The target is an acyl carrier protein from Pseudomonadota, possibly a single domain of it.

Target sequence: MNSASDRYLQQLSALLKDFTQDWDSATDEPITRETRLFADLSFESIDIIQLIVAIQEEVVKRNVPFDSLLMKEGRYVDDLSVGQIADHLAAQAG

Starting nanobody (VHH), numbered sequentially like the target: DVQLVESGGGLVQPGGSLRLSCAASGRPFSEIIFGWFRQAPGKAREFVVAISEDGKTRDAVSLEGRFTISRDNAKNTVYLQINSLRPEDTAVYYCASWYIYRDPSTGEPSPALYWGQGTLVTVSS

In silico complex, binder last:
């Protein structure tokens, strides 16, 4: 169990609720580790630039490399779960 | 590498309008997602508006539609139209780009976020 990842999950959940609160697809369903950006939160590629910047400015307050999160084996991932993002941020913190 | 150069900032009166420009170079412009962000003194940088490769836009709802992004692929330039300016709009405005770089030797994509240097908008009577 990675407690740093759990703390980031809580911060990301709050950020994502605020991020999507005015979207037509917004719901009251809780955000969990398994919640997916595109499939469950209706993200589009245009929303990725806003999210990356929000994480860097509000959650970690530093630049974070997102290439390894968004790319696996030379391909852009089809989707990301909130848990994958939390784990990535925890790994950067060490 | 993407280079971004903002221009068009300055001093404007409340209720006025201003158009910012962001000249982009270094990568195929038509493949890039662009966004405008701003940072007021003592605050975190915040999202204003973004535009996709095909011209779809997304704006921050709190800004009440006063900020409109557009792109001119022929001039490799992104614009931000700011209307009904208020003193709280005073900030350094940054152009940002999101681009998936493809390594020509391996063909592997690598996403990258680039920032311009910023242009100051001051709204004061």
């Amino acid at each position: 169990m990675n407690s740093a990842s759990d703390r980031y999950l809580q911060q990301l959940s709050a950020l994502l609720k605020d991020f999507t609160q005015d979207w037509d697809s917004a719901t009251d369903e809780p955000i969990t580790r398994e919640t997916r950006l595109f499939a469950d939160l209706s993200f589009e590629s245009i929303d990725i630039i806003q999210l990356i910047v929000a994480i860097q400015e509000e959650v970690v307050k530093r630049n974070v490399p997102f290439d390894s999160l968004l790319m696996k084996e030379g391909r852009y991932v089809d989707d990301l779960s909130v848990g994958q993002i939390a784990d990535h941020l925890a790994a950067q913190a060490g | 590498d993407v280079q971004l150069v903002e221009s068009g900032g300055g001093l404007v009166q409340p209720g006025g309008s201003l158009r910012l420009s962001c000249a982009a170079s270094g990568r195929p412009f038509s493949e890039i997602i662009f966004g405008w962000f701003r940072q007021a003194p003592g605050k975190a940088r915040e999202f204003v508006v973004a535009i996709s490769e095909d011209g779809k836009t997304r704006d921050a709802v709190s800004l009440e539609g006063r900020f409109t992004i557009s792109r001119d692929n022929a001039k490799n330039t992104v614009y931000l139209q700011i209307n009904s300016l208020r003193p709280e709009d005073t900030a350094v405005y940054y152009c940002a780009s999101w681009y998936i770089y493809r390594d020509p030797s391996t063909g592997e994509p690598s996403p990258a976020l680039y920032w311009g240097q910023g242009t100051l908008v001051t709204v004061s009577s």

Every structure and binding outcome here is a computed prediction, with no experimental measurement behind it.

## Variant 1: A96->L

With A96->L at the base of CDR3, the variant scores level with the starting design. Alanine only grazes target I49, whereas leucine rests against both I49 and V53. However, binder A50, W98 and L113 lose their respective contacts with target I46, I48 and I49. The larger side chain seems to redistribute the packing without a net gain, so the starting design remains the incumbent.

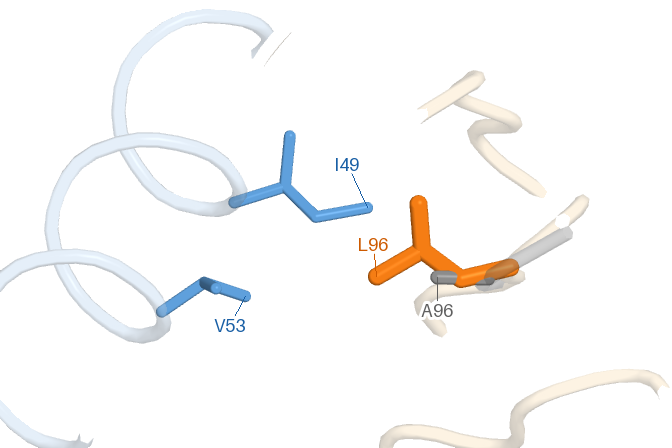
A96->L beside target I49 and V53, with the old side chain in gray, the new one in orange and target residues in blue. Here and below, any dashes link polar atoms that lie close in one sampled model; a bond that most other predictions lack is treated as absent in the text.

## Variant 2: P109->R

The CDR3 substitution P109->R leaves predicted stability about the same. Proline lies against target M71 and G74, while arginine only brushes Y76, V77 and D78. It forms no salt bridge with D78, yet giving up the proline contacts has no evident cost. The incumbent keeps proline.

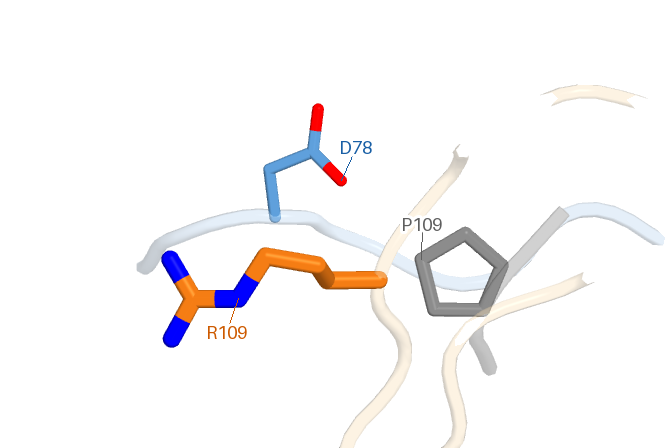
P109->R near target D78, with the old binder superimposed on the new pose.

## Variant 3: S52->D

S52->D, in CDR2, is predicted to stabilize the complex. Serine and aspartate both sit against target I46, so the contacts do not explain the gain. Aspartate might help hold the CDR2 turn in shape, as it often does in loops, but that is conjecture. D52 is carried forward.

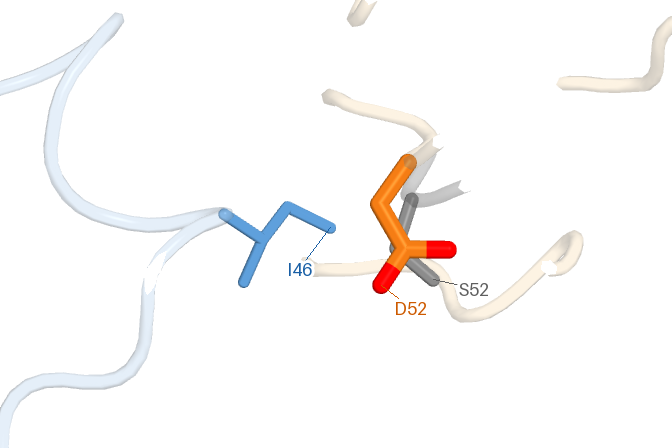
S52->D next to target I46.

## Variant 4: W98->F

The variant carrying W98->F in CDR3 scores above the incumbent. Phenylalanine covers the same hydrophobic patch as tryptophan, made of target I48, I49, I52 and L70. Further along the loop, binder I100 and Y101 gain backbone hydrogen bonds to target Y76, while binder P109 loses target M71. The smaller ring may let this version of CDR3 settle more comfortably while still covering the patch. F98 joins the incumbent.

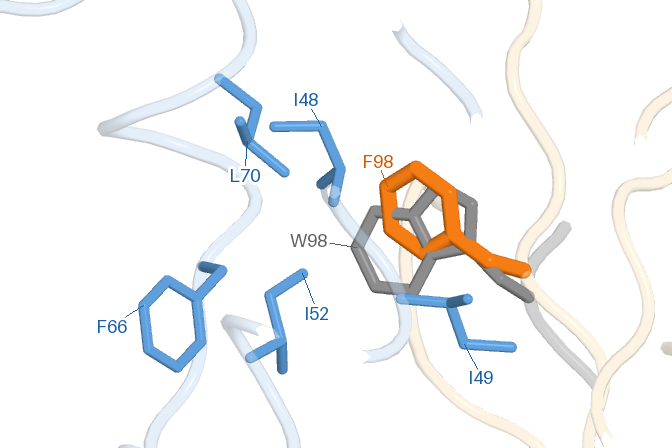
W98->F among target I48, I49, I52, F66 and L70.

## Variant 5: G35->S

G35->S, at the end of CDR1, is predicted to destabilize the complex. Serine makes fuller contact with target I49 than glycine does, but binder I33 loses its own contact with I49, and the backbone hydrogen bonds from binder I100 and Y101 to target Y76 disappear. A hydroxyl pressed against a hydrophobic side chain is probably a poor trade, and it may nudge the neighbors out of place. Glycine stays.

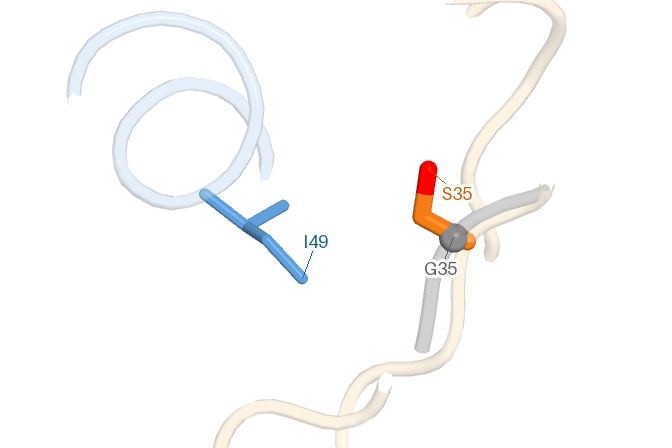
G35->S next to target I49.

## Variant 6: Y101->V

Making the substitution Y101->V in CDR3 gives a variant that scores below the incumbent. The tyrosine leans on target Y76 and hydrogen bonds to it through the backbone, whereas valine has no lasting contact with the target. Binder I100 also loses its bond to Y76, and binder P109 regaining target M71 does not compensate. The aromatic ring likely helps hold this stretch near Y76 at this stage, and it is retained.

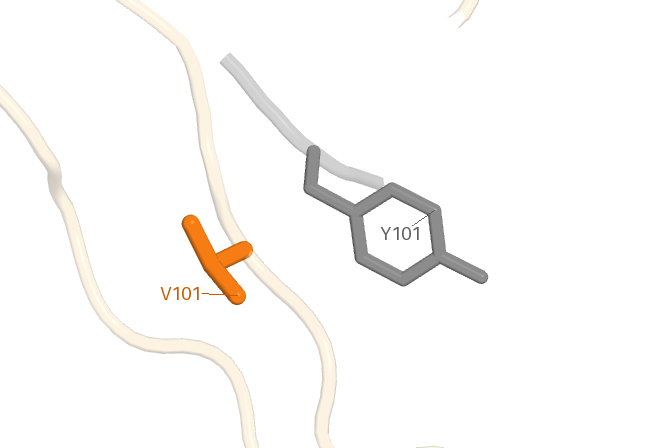
Y101->V, with the old binder superimposed on the new pose and no target residue close enough to draw.

## Variant 7: Y99->G

Removing a CDR3 side chain with Y99->G is predicted to stabilize the complex. Position 99 only skims target Y76, before and after. Elsewhere, binder I33 and K56 gain contact with target I46, and binder F98 reaches Y76. The backbone bonds from binder I100 and Y101 to Y76 are lost, so they are not essential to a favorable prediction. Glycine may give the loop the room or flexibility to seat its neighbors better. This variant becomes the incumbent.

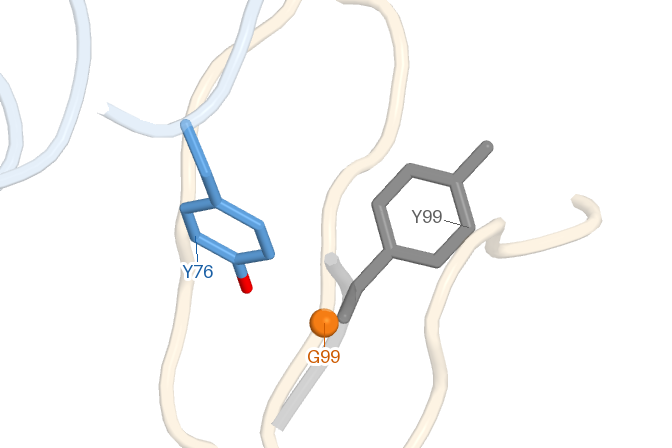
Y99->G near target Y76.

## Variant 8: P28->S

P28->S in CDR1 makes no appreciable difference to predicted stability. Neither residue engages the target consistently, and the rigidity of proline appears to matter little here. The substitution is not kept.

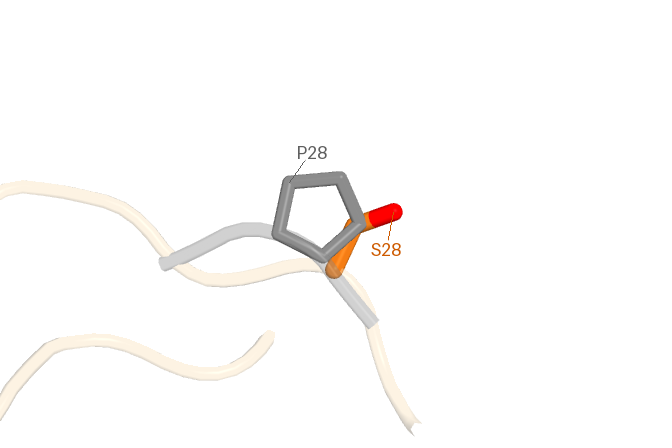
P28->S, with no target residue near enough to show.

## Variant 9: G99->S

With G99->S in CDR3, the design scores below the incumbent. Serine loses the faint contact that glycine has with target Y76. Binder I33 shifts from target I46 to S45, binder K56 also leaves I46, and binder P111 leaves target L70. Since both bulky tyrosine and small serine fare worse than glycine, the loop probably needs either a backbone shape that suits glycine or no side chain at this spot. G99 remains.

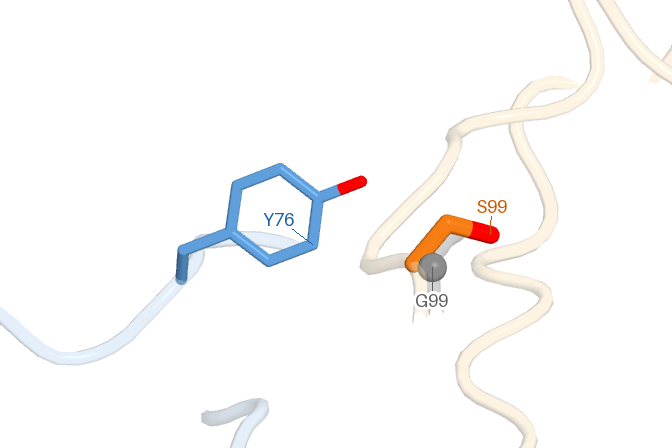
G99->S in the vicinity of target Y76.

## Variant 10: R58->S

The CDR2 substitution R58->S is predicted to destabilize the complex. Arginine forms salt bridges with target E44 and D47 and also lies against I46. Serine preserves only the I46 contact. The likely cost is that this short side chain offers no polar partner to either acidic residue, and the incumbent keeps arginine.

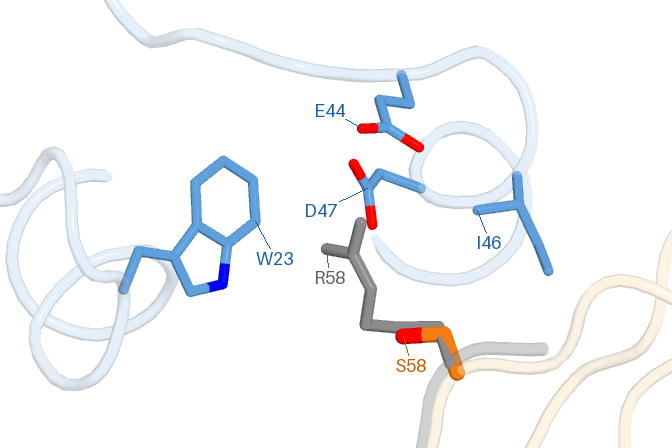
R58->S with target W23, E44, I46 and D47.

## Variant 11: D52->F

D52->F in CDR2 scores far below the incumbent. Aspartate sits against target I46, but with phenylalanine the complex cannot be modelled reliably, so there are no new contacts to interpret. Serine and aspartate both fit here, which suggests that the ring is too large for the space, however well its chemistry might suit an isoleucine. D52 stays.

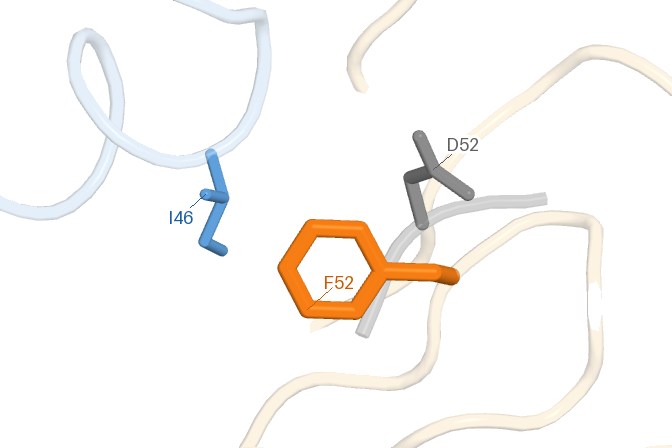
D52->F alongside target I46.

## Variant 12: E53->W and P111->V

Together, E53->W in CDR2 and P111->V in CDR3 are predicted to stabilize the complex. Glutamate 53 has no persistent target contact, while tryptophan rests on target S45. Valine 111 keeps the proline's contacts with target D67, L70 and M71, adds F66, and makes a backbone hydrogen bond to D67. Unlike proline, valine has a backbone NH to donate, which may account for that bond.

Elsewhere, binder E31 gains a backbone hydrogen bond to target Y76, binder R45 meets target E57, and binder I100 meets target R75, while binder F98 loses Y76. Either substitution, or both, could be responsible for the gain, since neither is tested alone. Both are carried forward.

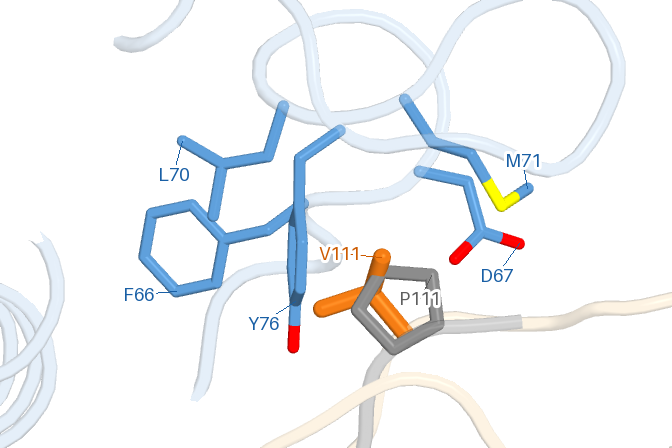
P111->V with target F66, D67, L70, M71 and Y76.

## Variant 13: D54->S

The variant with D54->S in CDR2 scores about even with the incumbent. Neither side chain holds a contact with the target, and removing this negative charge brings no clear benefit despite the target's acidic residues. Aspartate is left in place.

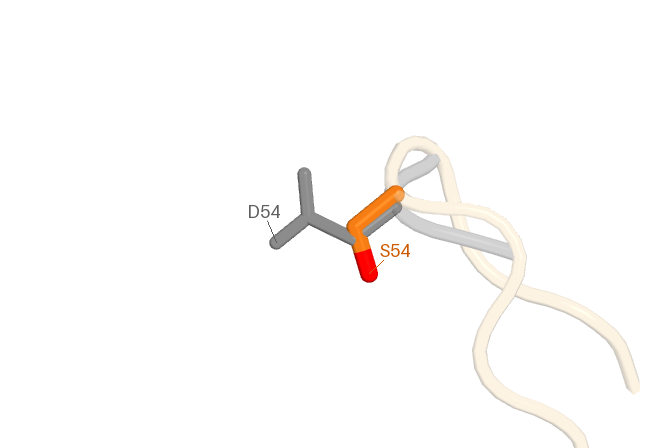
D54->S, too distant from the target for any of its residues to be drawn.

## Variant 14: R58->N

Predicted stability is essentially unchanged by R58->N in CDR2. Asparagine gives up both salt bridges but stays against target I46 and hydrogen bonds to D47. Binder K56 loses its I46 contact, and binder S110 loses a hydrogen bond to target D67. The contrast with serine, though tested on an earlier incumbent, suggests that a polar link to D47 matters more than positive charge itself. R58 is retained.

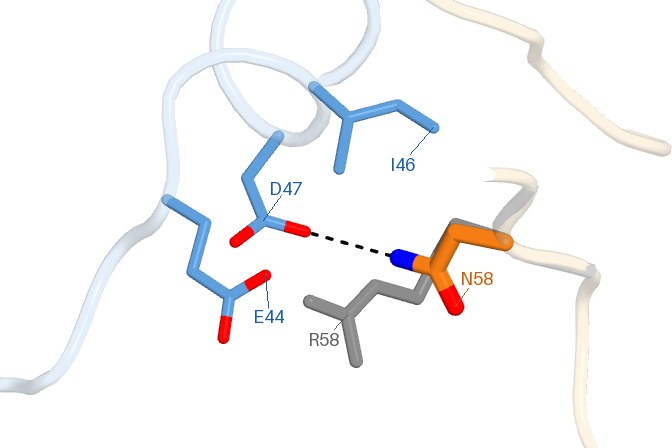
R58->N facing target E44, I46 and D47.

## Variant 15: R58->K

R58->K scores on a par with the incumbent. From this CDR2 position, lysine keeps the salt bridge to target D47 and lies against W23, I46 and D47, but it does not bridge to E44. This supports the reading that D47 is the more important partner, perhaps because binder K56 can pair with target E44. With nothing gained, arginine stays.

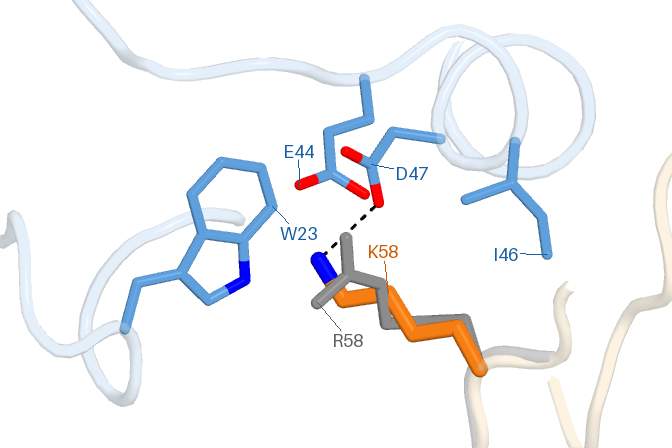
R58->K with target W23, E44, I46 and D47.

## Variant 16: P109->R

Tried on the current CDR3, P109->R neither stabilizes nor destabilizes the predicted complex noticeably. Proline now touches only target G74. Arginine contacts both M71 and G74 and hydrogen bonds to the G74 backbone, but binder S110 loses its bond to target D67. These changes may cancel out, and the position appears tolerant in both backgrounds. The incumbent is unchanged.

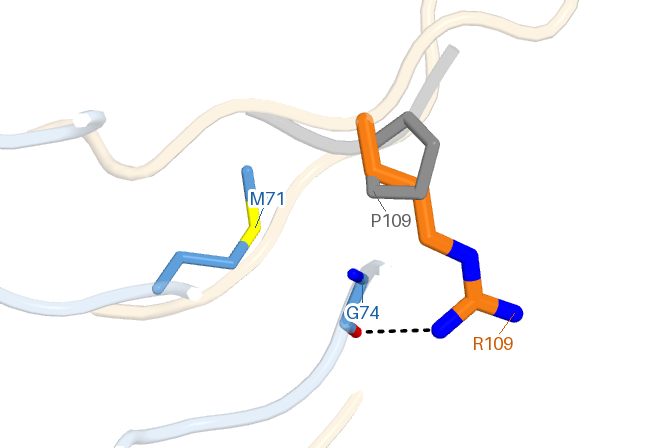
P109->R beside target M71 and G74.

## Variant 17: L113->S

L113->S, late in CDR3, is predicted to destabilize the complex. Leucine lies against target V53, while serine makes no sustained contact. Binder S110 also loses its hydrogen bond to target D67, and binder V111 loses target F66. Variants 14 and 16 lose the same S110 bond without a penalty, so the missing hydrophobic packing is the likelier cause. Leucine is kept.

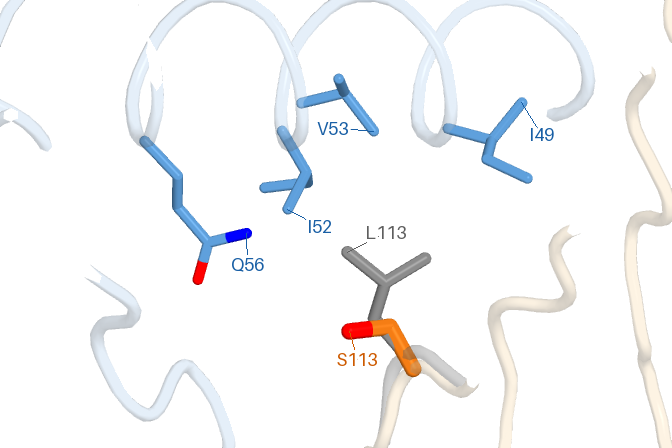
L113->S near target I49, I52, V53 and Q56.

## Variant 18: F98->W

The CDR3 reversion F98->W scores about the same as the incumbent. Tryptophan retains target I48, I49, I52 and L70 and adds F66, while binder V111 loses L70. The earlier advantage of phenylalanine thus seems to depend on its surroundings, which now include G99 and V111. Either ring suits the patch in this background, and F98 stays.

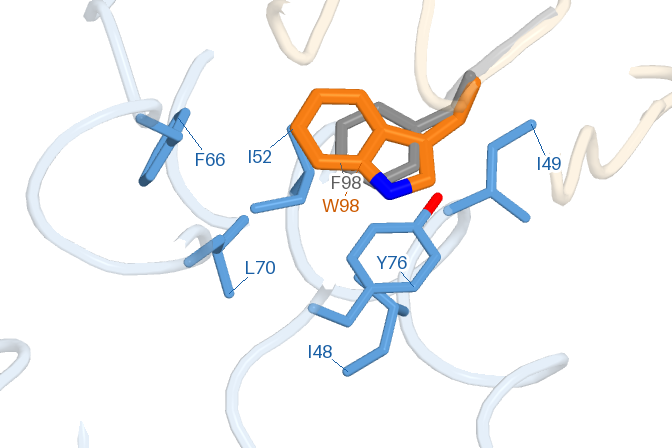
F98->W among target I48, I49, I52, F66, L70 and Y76.

## Variant 19: A50->Y

A50->Y in CDR2 is predicted to destabilize the complex severely. Tyrosine touches target I46, as alanine does, but binder R58 loses I46, binder W53 loses target S45, and binder R45 loses target E57. Losses spread this widely suggest that the ring wedges the two surfaces apart. Alanine is retained.

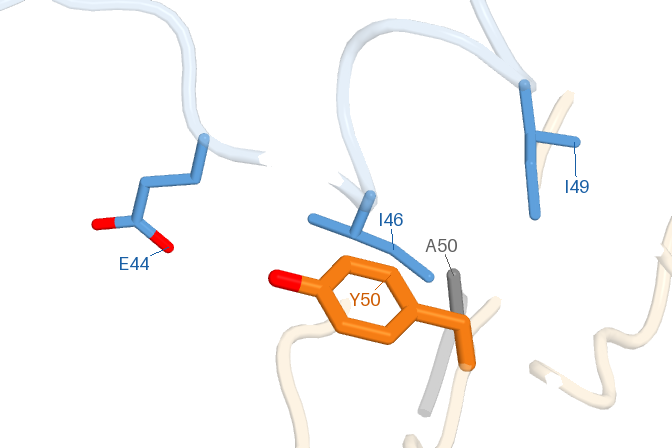
A50->Y with target E44, I46 and I49.

## What the predictions favor

The best design overall is variant 12, which carries S52->D, E53->W, W98->F, Y99->G and P111->V. It scores far above the starting nanobody, and its interface is modelled with confidence.

Final sequence: DVQLVESGGGLVQPGGSLRLSCAASGRPFSEIIFGWFRQAPGKAREFVVAIDWDGKTRDAVSLEGRFTISRDNAKNTVYLQINSLRPEDTAVYYCASFGIYRDPSTGEPSVALYWGQGTLVTVSS

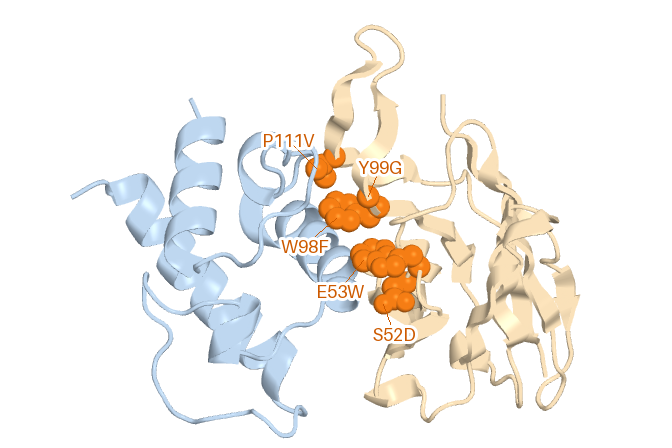
The whole final complex, with the target in pale blue, the binder in pale orange and side chains that differ from the start as orange spheres.

The predictions favor hydrophobic cover over the target's helices. An aromatic ring at binder position 98 meets target I48, I49, I52 and L70, and binder V111 extends that cover across F66, L70 and M71 while bonding to D67 through its backbone. Binder I33 and framework F37 flank target I49. Target V53 is covered by binder F37, W115 and L113, and the last of these appears to need its nonpolar side chain.

Around target I46, compact residues are favored, with alanine at binder position 50 and aspartate at 52. Binder position 58 does best with a polar group that reaches target D47, whether arginine, lysine or asparagine. At the rim, the final model pairs binder K56 with target E44 and binder R45 with target E57, while binder E31 and I100 make backbone bonds to target Y76, though none of these residues is varied directly.

Glycine is preferred at binder positions 35 and 99, whereas 28, 54 and 109 tolerate the changes tried. The main things to avoid are large rings at 50 or 52, serine at 35, 58, 99 or 113, and valine in place of Y101. Above all, the predictions give little reward for a new contact that comes at the expense of its neighbors' packing.